How does a small protein hold on to a surface where acidic and basic side chains lie crowded together, interspersed with hydrophobic groups and exposed backbone? Every polar group it covers gives up water and needs something in return. That is the problem posed by this site on bacterial RNA pyrophosphohydrolase, approached here with variants of a 78-residue minibinder. All the structures and binding effects described are predicted by computation, and none is measured in a laboratory.

The target sequence is: MRPKVGVGVMVIHEGRVLFGKRKGAHGSGDWSFPGGHLEHGEDVADCARRELLEETGLRARSLELGPWVSDIIDGNHYITLFAFVYEFEGELVCMEPEKCEGWHWLDANHLPQPLFPPIESLMRKMGGLLPLNYEDRASLT

The starting binder, which has no reliable modelled placement on the target, is: MSEEEEREERRKRFLRILEFAAKTGIVASSLRAPGGEILNKKLARKVLERAKKDLKYLDEVLDGYLKRRAREDFFSRR

Predicted starting complex, target first:
């Protein structure tokens, strides 16, 4: 069975990061970014913009592709591709209340528990914290 | 906010999703016409145009989309 590929969208606004608490399927109760599966033939940046719009109503105005992480969760292999969004338009709304308990702007230094495992993997890759600025993102390979 | 106001906001946001699909051709597999056809850029434009004029049609497409999205999870076996 081949790995599944998804995109996580880290939206940064006024020093805070957009998080939602997941509902339903595997990972229920975990705090995570907006995101979802990469569709066949879809560019990663396009996926990030689409998932952000579909889940939160926000339209990205600037977007950078970031690192990726690999995780085995409940026997399934996932590749999560991260994108960073610093500028956006629209008003935040929970478009899918059956999948998410709402969206919150959280302080990256005081994150709730538990986090969706790919976000913990991102943090380890980035030196232990979420990367809020260009220097943090650019210094990691 | 009342249930009717929440529903109307959801419709407005969904129309923006259709507009994005019609402009860019970037379409999730969960976004389909009532007959089940996966949208492409042209079909998304047709669906959008009708949805703007026909509230019942809009609700049908929106409800189908939300049901399909609810079954999808990044870590699901889907």
């Amino acid at each position: 069975m081949r790995p599944k590929v998804g995109v996580g969208v880290m939206v940064i606004h006024e020093g805070r990061v957009l998080f939602g608490k997941r509902k339903g399927a595997h990972g229920s109760g975990d705090w995570s970014f907006p995101g979802g599966h990469l569709e066949h033939g879809e560019d990663v940046a396009d996926c990030a913009r689409r998932e952000l719009l579909e889940e939160t109503g926000l339209r990205a105005r600037s977007l950078e592709l970031g690192p990726w992480v690999s995780d085995i969760i409940d026997g399934n292999h996932y590749i999560t591709l991260f994108a960073f969004v610093y500028e956006f338009e629209g008003e935040l709304v929970c478009m899918e209340p059956e999948k998410c308990e709402g969206w919150h702007w959280l302080d990256a230094n005081h994150l709730p528990q538990p986090l969706f495992p790919p976000i913990e993997s991102l943090m380890r890759k980035m030196g232990g914290l979420l990367p809020l600025n260009y220097e943090d993102r650019a210094s990691l390979t | 906010m009342s249930e009717e106001e929440e529903r109307e906001e959801r419709r407005k946001r969904f129309l923006r999703i259709l507009e994005f699909a019609a402009k860019t051709g970037i379409v999730a597999s969960s976004l389909r016409a009532p007959g089940g056809e996966i949208l492409n850029k042209k079909l998304a434009r047709k669906v959008l145009e009708r949805a703007k004029k026909d509230l019942k049609y809009l609700d049908e497409v929106l409800d189908g989309y939300l049901k399909r999205r609810a079954r999808e999870d990044f870590f699901s076996r889907r």

What does isoleucine in place of Ala28, in a binder loop, do? Predicted binding is weaker. Neither version settles convincingly on the target, so contacts cannot explain the difference, and the starting design stays.

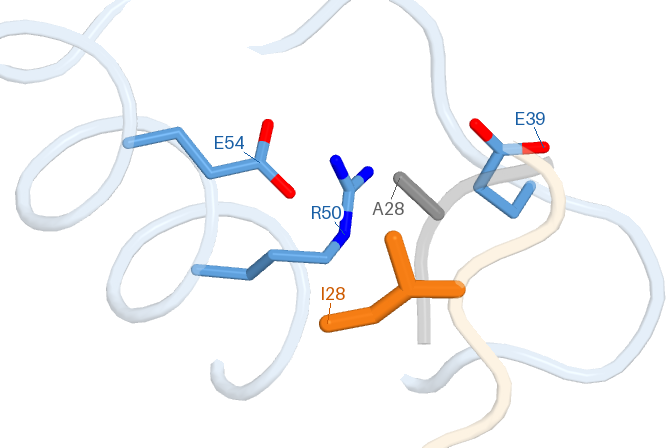
Isoleucine (orange) in place of binder Ala28 (gray), with target Glu39, Arg50 and Glu54 in blue. Each close-up shows one of several predicted models, with close polar atoms joined by dashes; the description keeps to bonds found in a majority of the models.

What about glutamate in place of Lys23, in the binder's first helix, together with tyrosine in place of Phe75, in its tail loop? The modelled interface improves greatly, and both are carried forward. The binder now has a definite position, with Glu23 forming a salt bridge to target Arg59, which a lysine would be expected to repel. Tyr75 rests against target Tyr78, Phe116 and Pro118 and hydrogen-bonds to Thr80. Both make chemical sense, but their contributions cannot be separated.

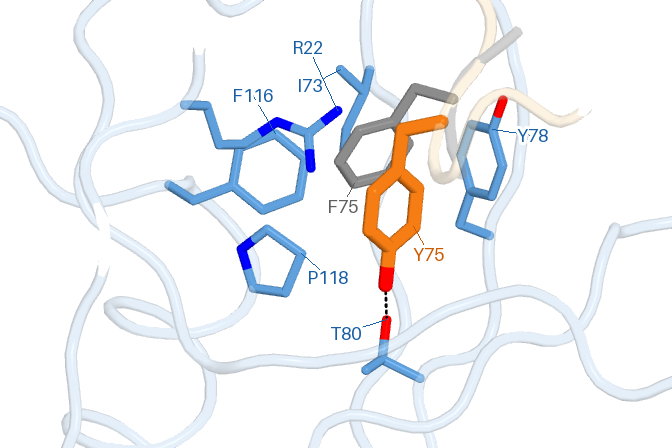
Tyrosine in place of binder Phe75, with target residues including Tyr78, Thr80, Phe116 and Pro118.

How does the binder fare with tryptophan in place of both Arg13, in the first helix, and Arg69, in the third? Predicted binding is far weaker, and the pair is dropped. Arg13 lies against target Val93 and Met95, while Arg69 forms salt bridges with target Glu51, Glu54, Glu55 and Glu96. With the tryptophans, no dependable placement remains. Depriving that acidic cluster of its positive partner is a likely cause, though bulk at position 13 may also matter.

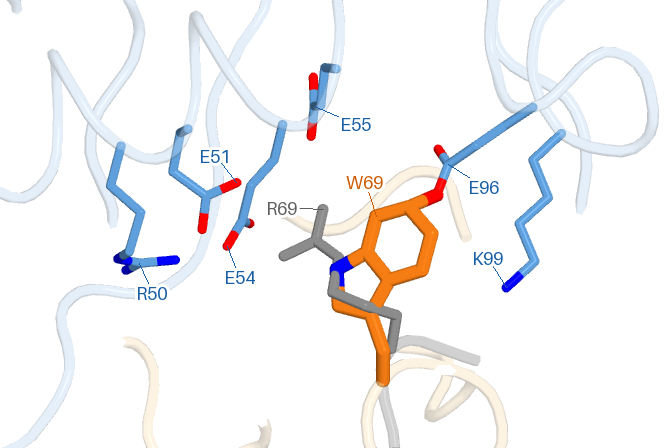
Tryptophan in place of binder Arg69, with target Arg50, Glu51, Glu54, Glu55, Glu96 and Lys99.

What follows from glutamate in place of Phe20, in the first helix? The modelled interface deteriorates sharply, so phenylalanine stays. Its ring nestles among target Arg49, Arg50, Leu53 and Arg59, whereas the glutamate variant cannot be placed with confidence. Those arginines might seem to invite an acid, but they also offer hydrocarbon stems and flat faces, which apparently suit a ring better.

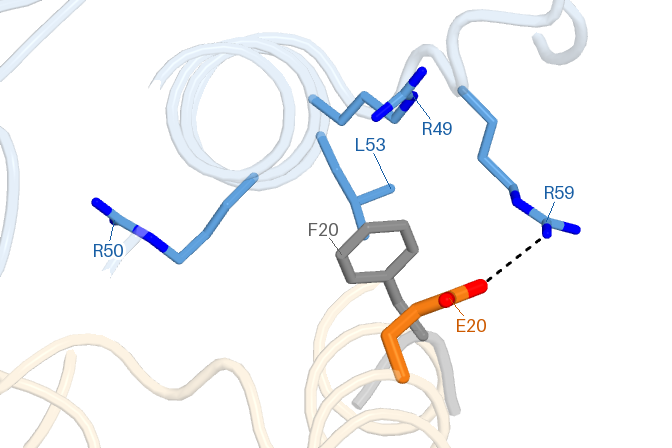
Glutamate in place of binder Phe20, with target Arg49, Arg50, Leu53 and Arg59.

And histidine in place of Arg16, in the first helix, with tryptophan in place of Arg78, at the binder's end? Predicted binding is weaker, and neither is kept. Arg16 hydrogen-bonds to the backbone of target Gly57, while histidine only grazes Leu53 and Arg59. Binder residue 78 trades target His26 for Ile73, Tyr78, Phe116 and Pro118, and the binder shifts position. New hydrophobic contacts, then, need not make a better design overall.

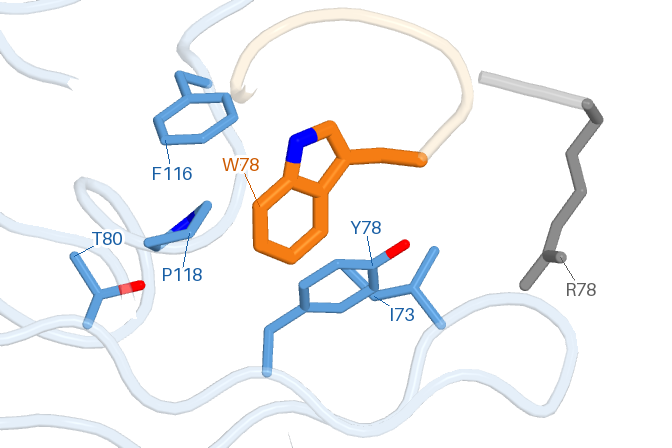
Tryptophan in place of binder Arg78, with the old binder overlaid on the new pose beside target Ile73, Tyr78, Phe116 and Pro118.

What happens with serine in place of Ala28? The modelled interface improves, making this the best design so far. Both alanine and serine lean against target Arg50, so the contacts at this step do not explain the gain. A small polar side chain may suit these charged surroundings, which would also fit the result with isoleucine.

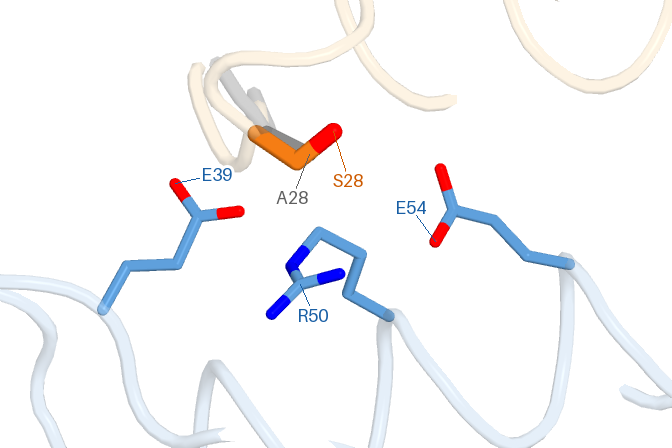
Serine in place of binder Ala28, with target Glu39, Arg50 and Glu54.

What is the effect of phenylalanine in place of Tyr65, in the third helix? Predicted binding is weaker, and the variant is set aside. Removing the hydroxyl turns a hydrogen bond with target Glu54 into simple packing, a plausible cost. Other contacts move too: binder Arg10 exchanges its salt bridge with target Glu98 for a hydrogen bond to the Cys94 backbone.

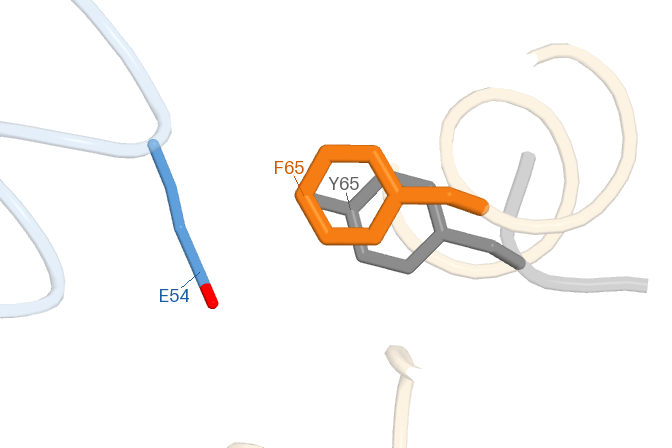
Phenylalanine in place of binder Tyr65, with target Glu54.

How does the design respond to aspartate in place of Phe74, in the tail? Predicted binding is about the same, and Phe74 remains. The ring covers target Gly6, Gly36 and His37, whereas aspartate finds no lasting partner. The contacts do not explain why that loss costs so little.

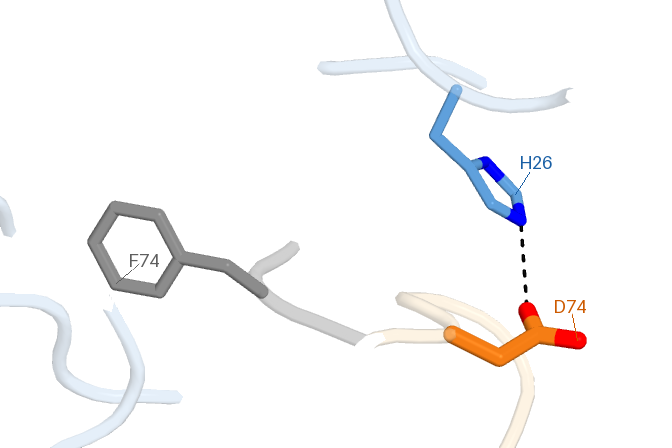
Aspartate in place of binder Phe74, with the old binder overlaid on the new pose and target His26 shown.

What comes of alanine in place of Arg13 combined with phenylalanine in place of Tyr65? Predicted binding is stronger, and both enter the best design so far. Alanine keeps arginine's contact with target Val93 and Met95, while Phe65 again replaces the hydrogen bond to Glu54 with packing. Binder Glu9 also comes to rest on target Val93. Since Phe65 alone is unfavorable in the same background, the credit points to Ala13. Its methyl group probably fits this hydrophobic patch more comfortably than a long, charged chain.

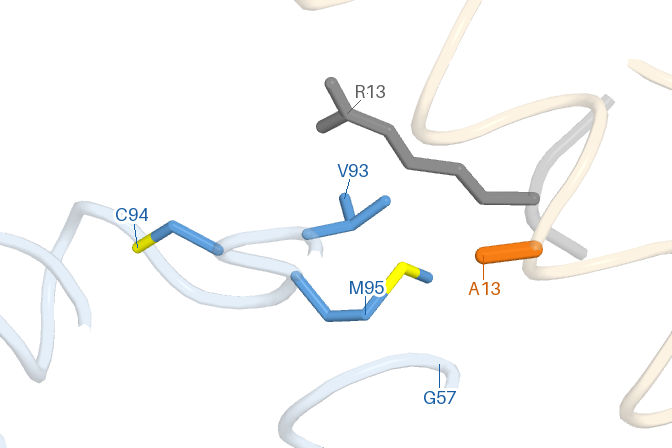
Alanine in place of binder Arg13, with target Gly57, Val93, Cys94 and Met95.

What if the loop around Ser28 takes glutamine in place of Ile26 and lysine in place of Ser29? The modelled interface holds about level, and neither is adopted. Ile26 lies against target Asp46 and Arg50, while glutamine keeps Asp46 and hydrogen-bonds to Glu42. Lys29 replaces a backbone hydrogen bond to target Glu39 with a salt bridge. However, binder Phe20 and Ser28 lose their packing with target Arg50, which may cancel the polar gains.

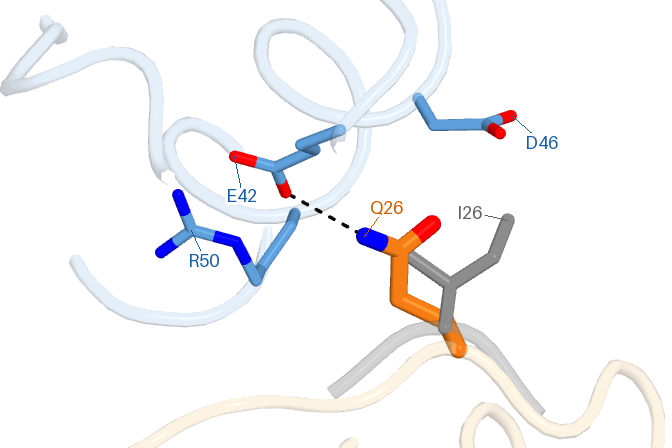
Glutamine in place of binder Ile26, with target Glu42, Asp46 and Arg50.

Where does leucine in place of Arg10, with histidine in place of Arg16, lead? The modelled interface deteriorates, so the first helix keeps both arginines. Arg10 hydrogen-bonds to the backbone of target Cys94 and contacts Met95 and Pro97, of which leucine retains only Met95. His16 gives up hydrogen bonds to the target backbone at Gly57 and Glu91 for a faint contact with Leu53. Losing these backbone attachments could explain the decline, though neither substitution is tested alone.

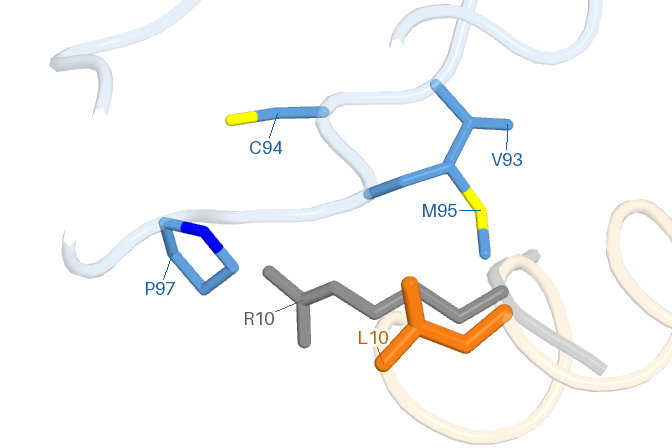
Leucine in place of binder Arg10, with target Val93, Cys94, Met95 and Pro97.

How about isoleucine in place of Phe65? This step gives weaker predicted binding, and Phe65 stays. The ring reaches target Glu54, but isoleucine makes no persistent contact, and neighboring binder Leu66 loses target Met95. A shorter, branched side chain seems less able to span the gap.

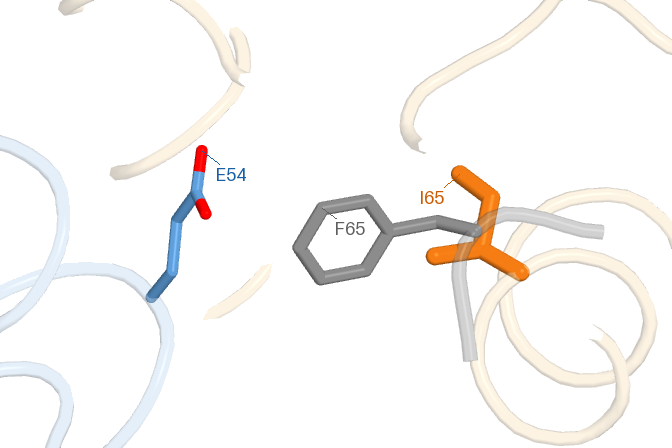
Isoleucine in place of binder Phe65, with target Glu54.

What results from histidine in place of both Arg16 and Phe65? Predicted binding hardly changes, and the best design so far stands. His16 again loses arginine's hydrogen bonds to the target backbone and merely brushes Leu53, while His65 meets target Glu54 more lightly than phenylalanine does. These thinner contacts do not account for the level result, but it suggests that Arg16 is replaceable, and that the earlier declines involving His16 may owe more to its companion substitutions.

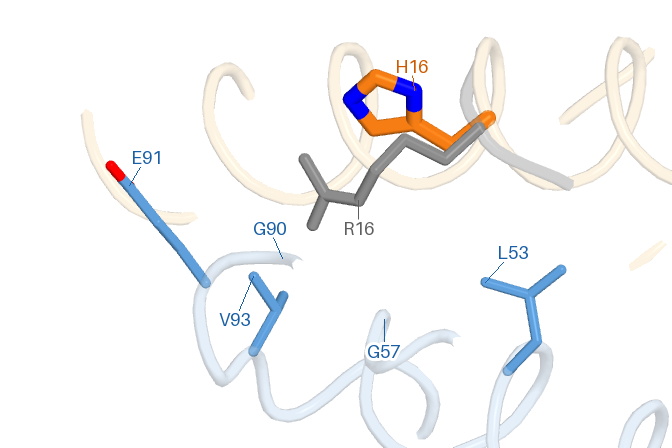
Histidine in place of binder Arg16, with target Leu53, Gly57, Gly90, Glu91 and Val93.

What do histidine in place of Leu66, in the third helix, and tryptophan in place of Glu72, in the following loop, bring? The modelled interface is about as good as before, and neither is retained. Position 66 swaps packing with target Met95 for a hydrogen bond to Glu98. Trp72 removes a negative charge near target Glu39, adds contact with His37 and preserves a backbone hydrogen bond to Lys99. Hydrogen bonds lost elsewhere, to target Cys94 and Tyr78, may offset these gains.

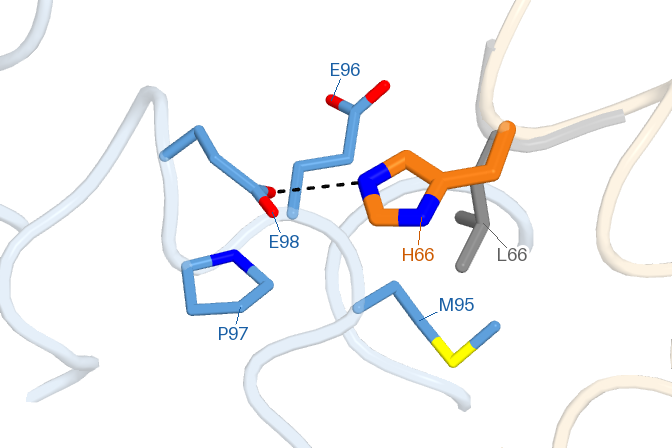
Histidine in place of binder Leu66, with target Met95, Glu96, Pro97 and Glu98.

And leucine in place of Ile17, in the first helix, alongside asparagine in place of Arg77, in the tail? Predicted binding is essentially unchanged, so the earlier residues stay. Leucine meets target Leu53 and Glu54 just as isoleucine does, as might be expected of similar hydrophobic side chains. Asparagine gives up arginine's contact with target Asp74 and only skims Lys4 and Asn76, suggesting that little depends on that contact.

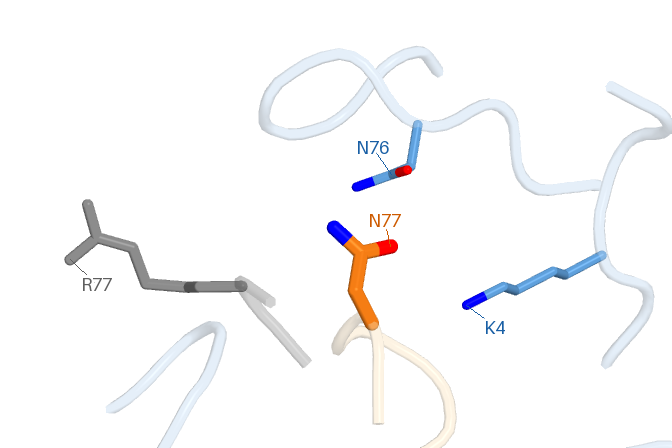
Asparagine in place of binder Arg77, with the old binder overlaid on the new pose beside target Lys4 and Asn76.

What happens with asparagine in place of Arg16 and, in the loop after that helix, glutamate in place of Val27? The modelled interface is much the same in quality, and the pair is not taken up. Asparagine hydrogen-bonds to target Arg59 instead of Gly57 and Glu91, perhaps an even trade. Position 27 stays peripheral: valine scarcely reaches target Arg50, and glutamate adds only glancing contacts with Glu39 and Glu42.

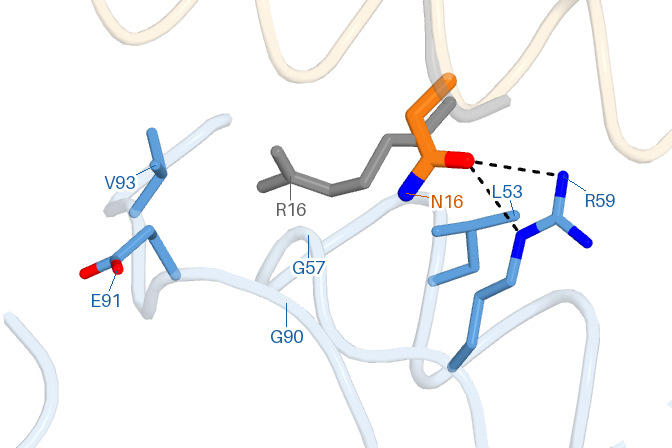
Asparagine in place of binder Arg16, with target residues including Gly57, Arg59 and Glu91.

The best design overall carries alanine in place of Arg13, glutamate in place of Lys23, serine in place of Ala28, phenylalanine in place of Tyr65 and tyrosine in place of Phe75. Its predicted binding is far stronger than that of the starting design, and its interface is modelled with confidence.

Its sequence is: MSEEEEREERRKAFLRILEFAAETGIVSSSLRAPGGEILNKKLARKVLERAKKDLKYLDEVLDGFLKRRAREDFYSRR

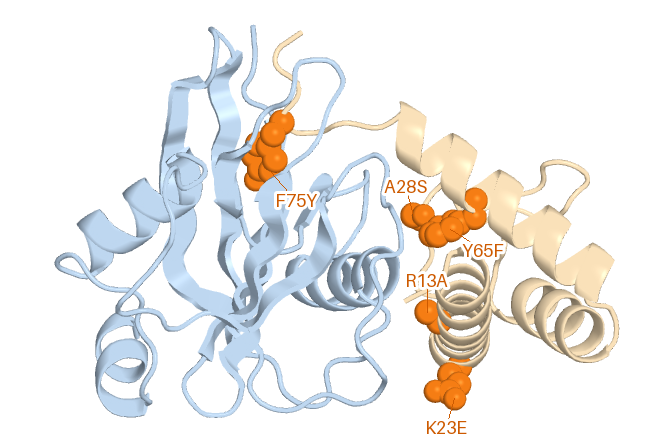
The whole final complex, with the target in pale blue, the binder in pale orange and the side chains that differ from the start as orange spheres.

So what does this target want from a binder? Along the first helix, the predictions favor a small side chain at 13 against target Val93 and Met95, and an aromatic ring at 20 among Leu53 and the nearby arginines. They favor serine at binder position 28, which in the final model hydrogen-bonds to target Glu54. On the evidence of paired substitutions, they also favor an acid at 23 facing target Arg59, tyrosine at 75 beside target Tyr78, Thr80 and Phe116, arginine at 69 in the glutamate cluster, and probably arginine at 10 to reach the target backbone. Binder position 65 appears to prefer a ring, with tyrosine ahead of phenylalanine in the direct comparison.

The predictions disfavor an acid at binder position 20, isoleucine at 28 or 65, and tryptophans at 13 and 69 together. They are more tolerant at 16, 17, 26, 27, 29, 66, 72, 74 and 77, where exchanging or even losing a contact can leave expected binding much as it is.